# Mutations in a minibinder against glucosamine 6-phosphate N-acetyltransferase

A leucine projects from a helix of glucosamine 6-phosphate N-acetyltransferase into the middle of the binding site. The starting 70-residue minibinder covers it with a helix and pairs a strand with the neighbouring target strand. All structures and effects described here are computed predictions, and none has been checked by experiment.

Target sequence: AENMQHLKNPFMILWSLFVVEDTKLGAIVATATLVIEHKFTHSCAKRGRIEDVVVSGDCRGKQLGKLLMSTLTLLSKRLNCYKITLECLPKNVAFYTKFGYSVSEENYMYQRFFN

Starting binder: MIVDISSMDDDDIEELARIIIEAIENGEAVKVSSDGRDIRIYADNVEIYIKDGKIVFASPIPLRKNKRRR

Co-folded model of the target and the binder:
Amino acid sequence: AENMQHLKNPFMILWSLFVVEDTKLGAIVATATLVIEHKFTHSCAKRGRIEDVVVSGDCRGKQLGKLLMSTLTLLSKRLNCYKITLECLPKNVAFYTKFGYSVSEENYMYQRFFN
Amino acid sequence: MIVDISSMDDDDIEELARIIIEAIENGEAVKVSSDGRDIRIYADNVEIYIKDGKIVFASPIPLRKNKRRR
């Protein structure tokens, strides 16, 4: 019964939206999304991907970004991902390098579809 | 435990991250302080299943079975 999970889907995506709320204002001041991608290979071949890390301008420099990065990185490790990835603007590379992220040799490629 | 995120060192931030993960896995939120602000940290989880070549959406499900009460 416990092995029936591998028969449900060849692909499974786990998606978590992390929200940081200022409770007095009732306002969201930071968010981040973690996506877990399961490959065709066995369940041990999982990859984390961070998306949409946003910190409100008046809350920047207060270590919220560091906390979110630490949380998502640790969660990926806890979920047995073999790596975690993200895409960022060149100006933000130094920020992520401080957390042990490395610049990839691979290119990010896209194709836009119109509405 | 930890008073304010803006003054924490890296070890304290890592420990807080662990606390956040455990709370979220139990469907709970964490309340902390950041630069004098009272903030609440939580997560919503979504699983996407593909069955027979079609996307089948599931409602939000915690990474663990613990459900939040509304």

That leucine is target Leu67. Each step mutates the baseline, meaning the best binder so far.

## 1. Ile5, Ile13 and Leu16

Mutating Ile5 to Asp, Ile13 to Val and Leu16 to Gly is predicted to weaken binding greatly. In the baseline, Ile5 touches target Gln63, Ile13 rests against target Gln63, Lys66 and Leu67, and Leu16 also covers Leu67. The variant has no reliable bound structure. Smaller side chains may uncover Leu67, and glycine tends to destabilize helices, but the mutations cannot be judged separately.

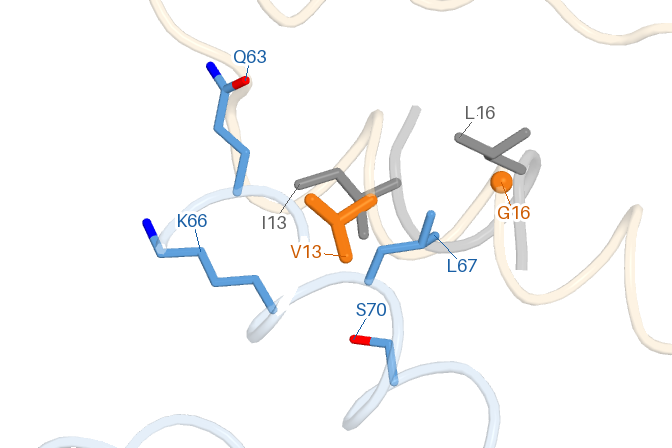
Binder Ile13 to Val and Leu16 to Gly, with old side chains gray, new ones orange, and target Gln63, Lys66, Leu67 and Ser70 blue. Throughout, dashed lines are the polar contacts of just the one model drawn; the description keeps to bonds found in a majority of the models.

## 2. Leu16, Tyr42 and Val46

Leu16 to Val, Tyr42 to Ile and Val46 to Met together weaken predicted binding sharply. The original residues meet target Leu67, Val19 and Trp15, respectively, and the variant cannot be placed with confidence. Valine is shorter than leucine and less suited to a helix, so poorer coverage of Leu67 is one possible cause.

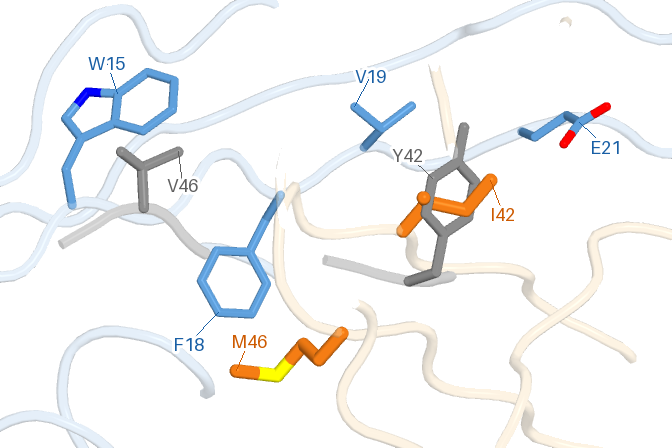
Binder Tyr42 to Ile and Val46 to Met beside target Trp15, Phe18, Val19 and Glu21.

## 3. Ala17, Glu25 and Tyr42

With Ala17 to Lys, Glu25 to Leu and Tyr42 to Asn, binding is predicted to be far weaker. No dependable pose emerges. Ala17 normally sits against target Ser70 and Thr71, where lysine may not fit. Leucine also cannot keep Glu25's salt bridge to target Arg78, and asparagine offers target Val19 less nonpolar surface.

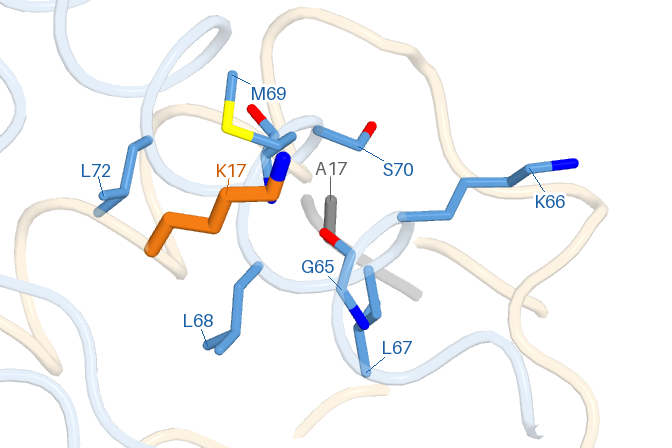
Binder Ala17 to Lys, laid onto the baseline pose, near target Lys66, Leu67 and Ser70.

## 4. Ala17 and Arg40

Ala17 to His with Arg40 to Asn is predicted to weaken binding severely. The bound arrangement is uncertain. A histidine ring could crowd target Ser70 and Thr71, while asparagine lacks the charge that pairs Arg40 with target Glu21.

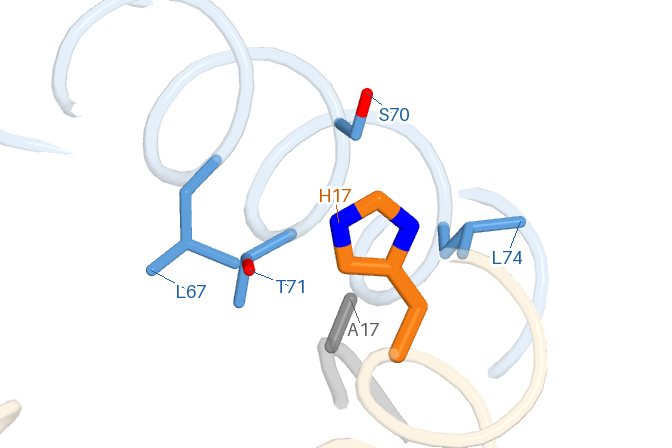
Binder Ala17 to His with target Leu67, Ser70, Thr71 and Leu74.

## 5. Asp38 and Val46

Asp38 to Leu with Val46 to Thr is predicted to strengthen binding, and both enter the baseline. On the binder strand, Leu38 keeps the backbone hydrogen bonds to target Thr23. In the following loop, Thr46 retains the contacts with target Trp15 and adds a backbone hydrogen bond to target Leu14. Elsewhere, binder Ser34 gains a hydrogen bond to the backbone of target Lys62. Better backbone pairing may contribute, although neither mutation is tested alone.

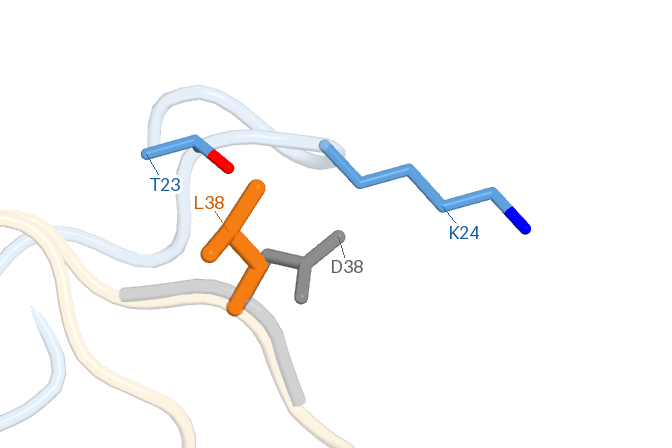
Binder Asp38 to Leu beside target Thr23 and Lys24.

## 6. Asp10, Thr46 and Lys51

Combining Asp10 to Tyr, Thr46 to Ile and Lys51 to Tyr brings a large predicted loss of binding. The variant's contacts are unresolved, but tyrosine cannot replace the salt bridge from Asp10 to target Lys66. Isoleucine may also disturb the loop beside target Leu14 and Trp15. Lys51 has no persistent target contact to lose.

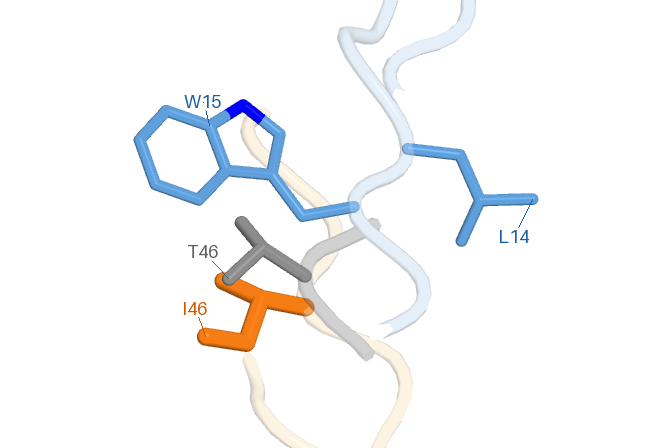
Binder Thr46 to Ile with target Leu14 and Trp15.

## 7. Ile5, Leu16 and Lys51

Ile5 to Met, Leu16 to Met and Lys51 to His are predicted to weaken binding greatly. Baseline Ile5 and Leu16 lie against target Leu64 and Leu67, respectively, and no trustworthy structure shows their replacements. Methionine is also hydrophobic, so side-chain shape may matter here. Glycine, valine and methionine at position 16 have all accompanied large losses, always alongside other mutations.

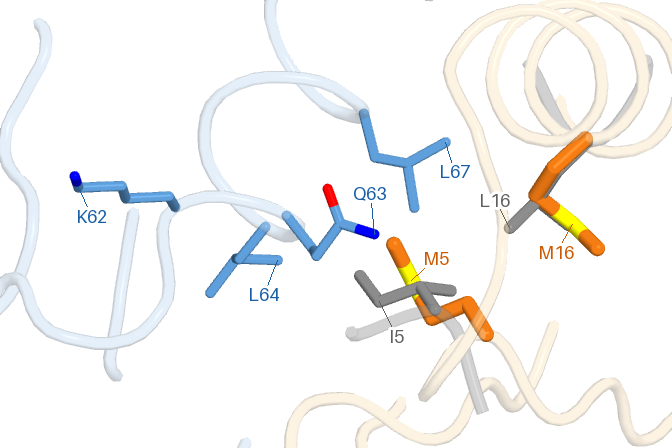
Binder Ile5 to Met and Leu16 to Met near target Lys62, Gln63, Leu64 and Leu67.

## 8. Asp35, Arg40 and Asn45

After Asp35 to Glu, Arg40 to Met and Asn45 to Asp, predicted binding weakens. Glu35 loses the salt bridge to target Lys62 and only grazes target Arg60. Met40 keeps the backbone pairing with target Glu21 but forfeits the salt bridge, and Asp45 loses the hydrogen bond to target Ser16. These polar losses plausibly add up.

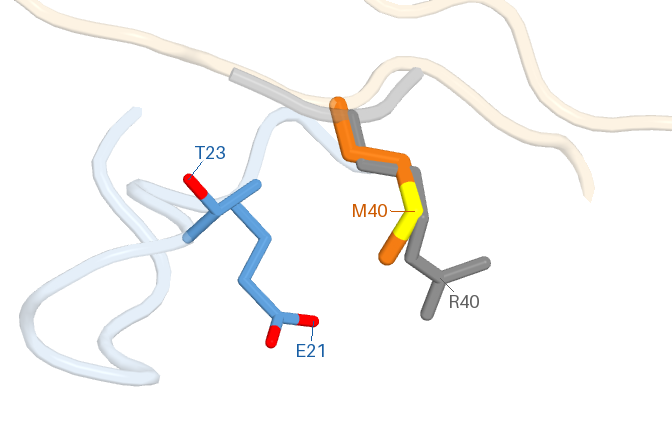
Binder Arg40 to Met beside target Glu21 and Thr23.

## 9. Ser6, Ile39 and Tyr42

Ser6 to Thr, Ile39 to Phe and Tyr42 to Arg are predicted to strengthen binding, and all three are carried forward. Ile39 touches target Val20 and Glu21, whereas Phe39 also reaches target Asp22, Val29, Cys59, Lys62 and Leu64. The ring appears to fill a partly hydrophobic pocket between the target's strands and the loop leading into its helix.

Arg42 preserves the contacts with target Val19, while Thr6 loses a backbone hydrogen bond to target Gln63. Phe39 shows the most suggestive change, but its effect is not isolated.

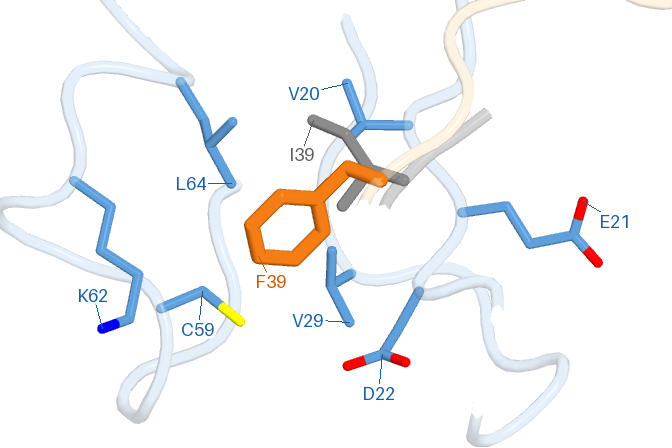
Binder Ile39 to Phe among target Val20, Glu21, Asp22, Val29, Cys59, Lys62 and Leu64.

## 10. Tyr49, Lys67 and Arg70

Binder mutations Tyr49 to Trp, Lys67 to Phe and Arg70 to Gln leave predicted binding about the same, so the baseline stands. Tyr49 only brushes target Met12, and Trp49 leans on target Pro10 without evident benefit. Binder positions 67 and 70, in the tail, make no lasting target contact in either form.

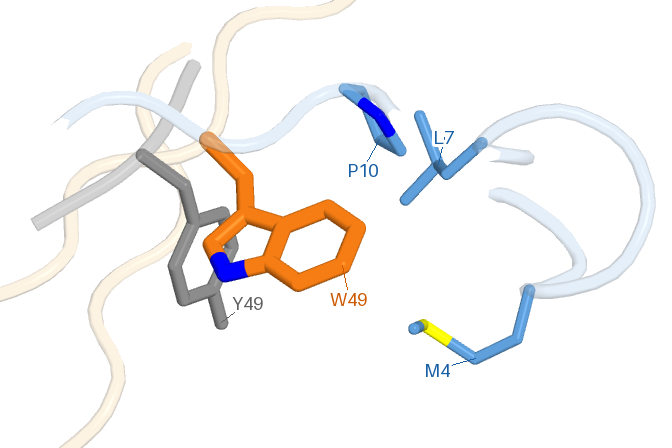
Binder Tyr49 to Trp, with the old binder laid onto the new pose, near target Met4, Leu7 and Pro10.

## 11. Ala17 and Tyr49

Pairing Ala17 to Gln with Tyr49 to Trp is predicted to weaken binding drastically. The binder no longer adopts a reliable pose. Because Trp49 is tolerated in step 10, Gln17 is the likely cause. Together with the lysine and histidine variants, this suggests that target Ser70 and Thr71 leave room only for a small side chain.

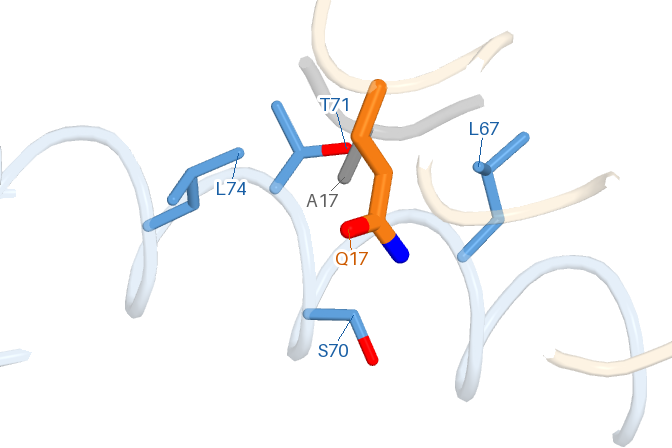
Binder Ala17 to Gln with target Leu67, Ser70, Thr71 and Leu74.

## 12. Ile13 and Asp35

Ile13 to Leu with Asp35 to Leu makes little predicted difference and is not retained. Leu13 covers target Lys66 and Leu67 as isoleucine does. Leu35 trades the salt bridge with target Lys62 for packing against that residue, suggesting that the charge pair is replaceable in this baseline.

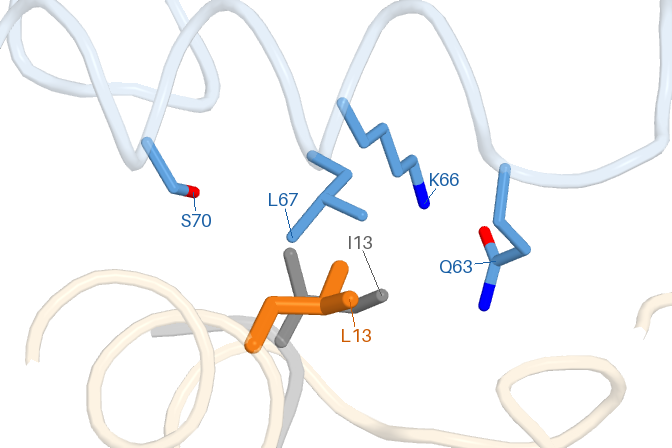
Binder Ile13 to Leu beside target Gln63, Lys66, Leu67 and Ser70.

## 13. Ile13, Asp44 and Lys51

With Ile13 to Phe, Asp44 to Glu and Lys51 to Glu, modelled binding holds level and the baseline stays. Phe13 still contacts target Lys66 and Leu67 and extends to Gln63, so this position seems to have spare room. Glu44 keeps the backbone pairing with target Leu17, and Glu51 finds no steady partner.

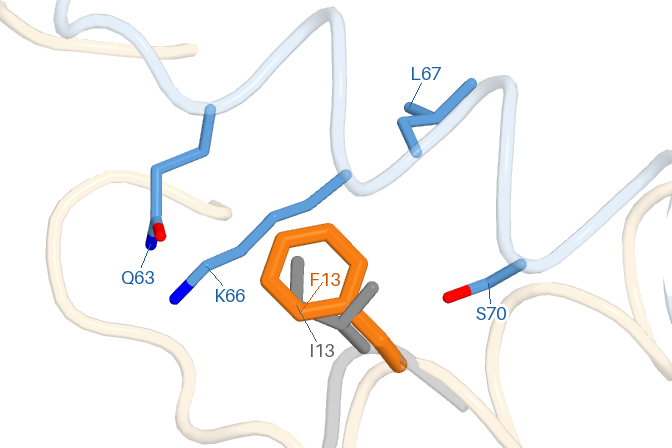
Binder Ile13 to Phe beside target Gln63, Lys66, Leu67 and Ser70.

## 14. Arg18, Lys51 and Arg70

Arg18 to Asp, Lys51 to Glu and Arg70 to Gln are predicted to leave binding essentially unchanged, and none is kept. On the binder helix, Arg18 skims target Leu74, while Asp18 rests against it and forms a salt bridge with target Arg78. The other two positions remain uninvolved. The added contacts do not explain the flat result, though exposed salt bridges often contribute little.

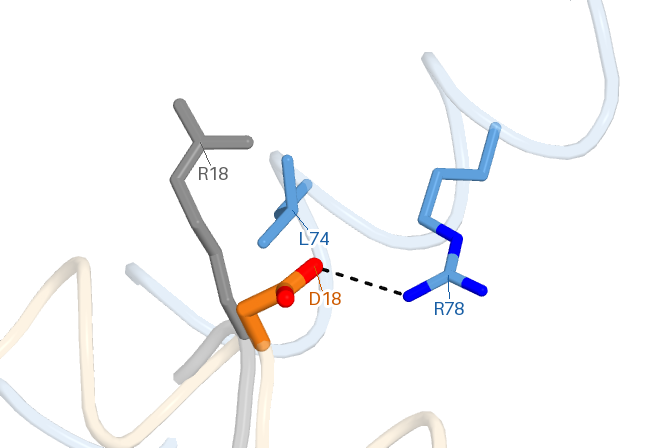
Binder Arg18 to Asp with target Leu74 and Arg78.

## 15. Asp44 and Glu47

Asp44 to Glu with Glu47 to Leu is roughly neutral for predicted binding, leaving the baseline in place. Position 44 bonds to target Leu17 through its backbone, which probably explains why either acid serves. Leu47 gains a contact with target Met12 that brings no apparent advantage.

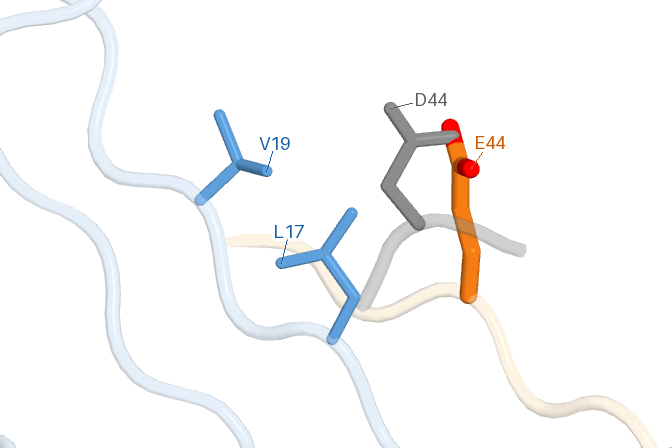
Binder Asp44 to Glu near target Leu17 and Val19.

## 16. Ile21, Arg42 and Asp52

Ile21 to Met, Arg42 to Tyr and Asp52 to Asn are predicted to weaken binding. Ile21 contacts target Thr71, Leu74 and Leu75, whereas Met21 keeps the leucines but exchanges Thr71 for Arg78. Binder Ile41 also loses target Leu67 while gaining Val20. Tyr42 maintains the contacts with target Val19, and position 52 stays off the interface. Looser packing against the target helix is a possible cause, though a cost from losing Arg42 cannot be excluded.

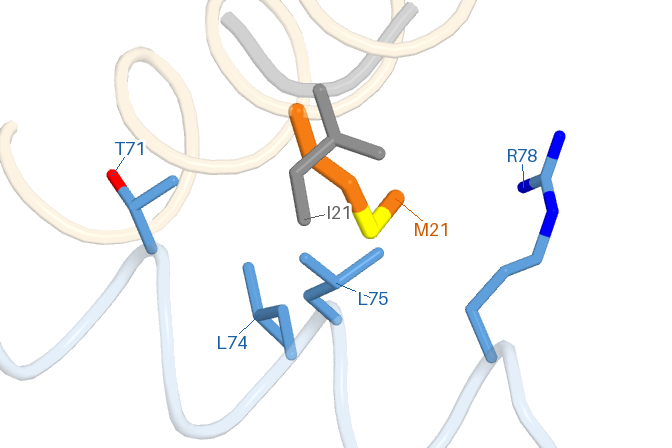
Binder Ile21 to Met with target Thr71, Leu74, Leu75 and Arg78.

## 17. Ile5, Arg18 and Leu38

Mutating Ile5 to Thr, Arg18 to Glu and Leu38 to Asp weakens predicted binding. Thr5 and Asp38 keep their backbone hydrogen bonds to target Gln63 and Thr23, respectively, but no longer pack against them. Binder Ile41 again loses target Leu67. Thr5 adds a hydrogen bond to the backbone of target Lys62, and Glu18 settles against target Leu74, but these gains may not offset the lost packing.

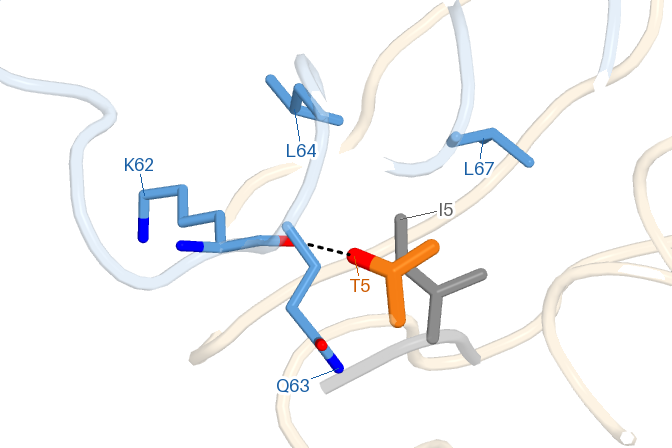
Binder Ile5 to Thr near target Lys62, Gln63, Leu64 and Leu67.

## The resulting design

The best design comes from step 9 and is predicted to bind far more strongly than the start, with a confidently modelled interface. It carries Ser6 to Thr, Asp38 to Leu, Ile39 to Phe, Tyr42 to Arg and Val46 to Thr.

Final binder: MIVDITSMDDDDIEELARIIIEAIENGEAVKVSSDGRLFRIRADNTEIYIKDGKIVFASPIPLRKNKRRR

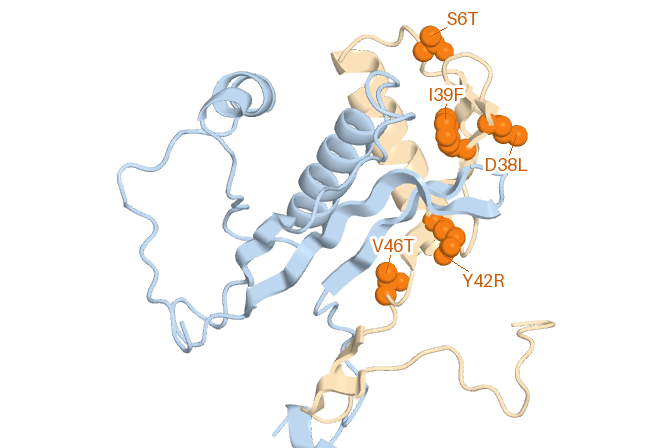
The whole final complex, with the target pale blue, the binder pale orange and side chains that differ from the start as orange spheres.

## What the target wants from a binder

The predictions favor a closely fitted hydrophobic helix face over target Leu67, Thr71, Leu74 and Leu75, built from binder Ile13, Leu16, Ala17, Ile20 and Ile21. Position 13 also accepts leucine or phenylalanine. Binder Asp10 and Glu25 flank this face, pairing with target Lys66 and Arg78.

They also favor a strand, binder positions 38 to 44, that pairs its backbone with target Leu17 through Thr23. The preferred combination has nonpolar Leu38, aromatic Phe39 in the pocket by target Val20, Val29 and Leu64, and positive Arg37 and Arg40 facing target Asp22, Asp58 and Glu21. Binder Thr6, Arg42 and Thr46 accompany the gains, but their individual value is unknown.

The clearest thing to avoid is a large side chain at binder position 17. Replacing binder Ile5, Leu16, Ile21 or Arg40 also looks unfavorable, although that evidence comes from combined mutations. Extra peripheral contacts from binder positions 18, 47 and 49 bring no predicted gain in the combinations tried.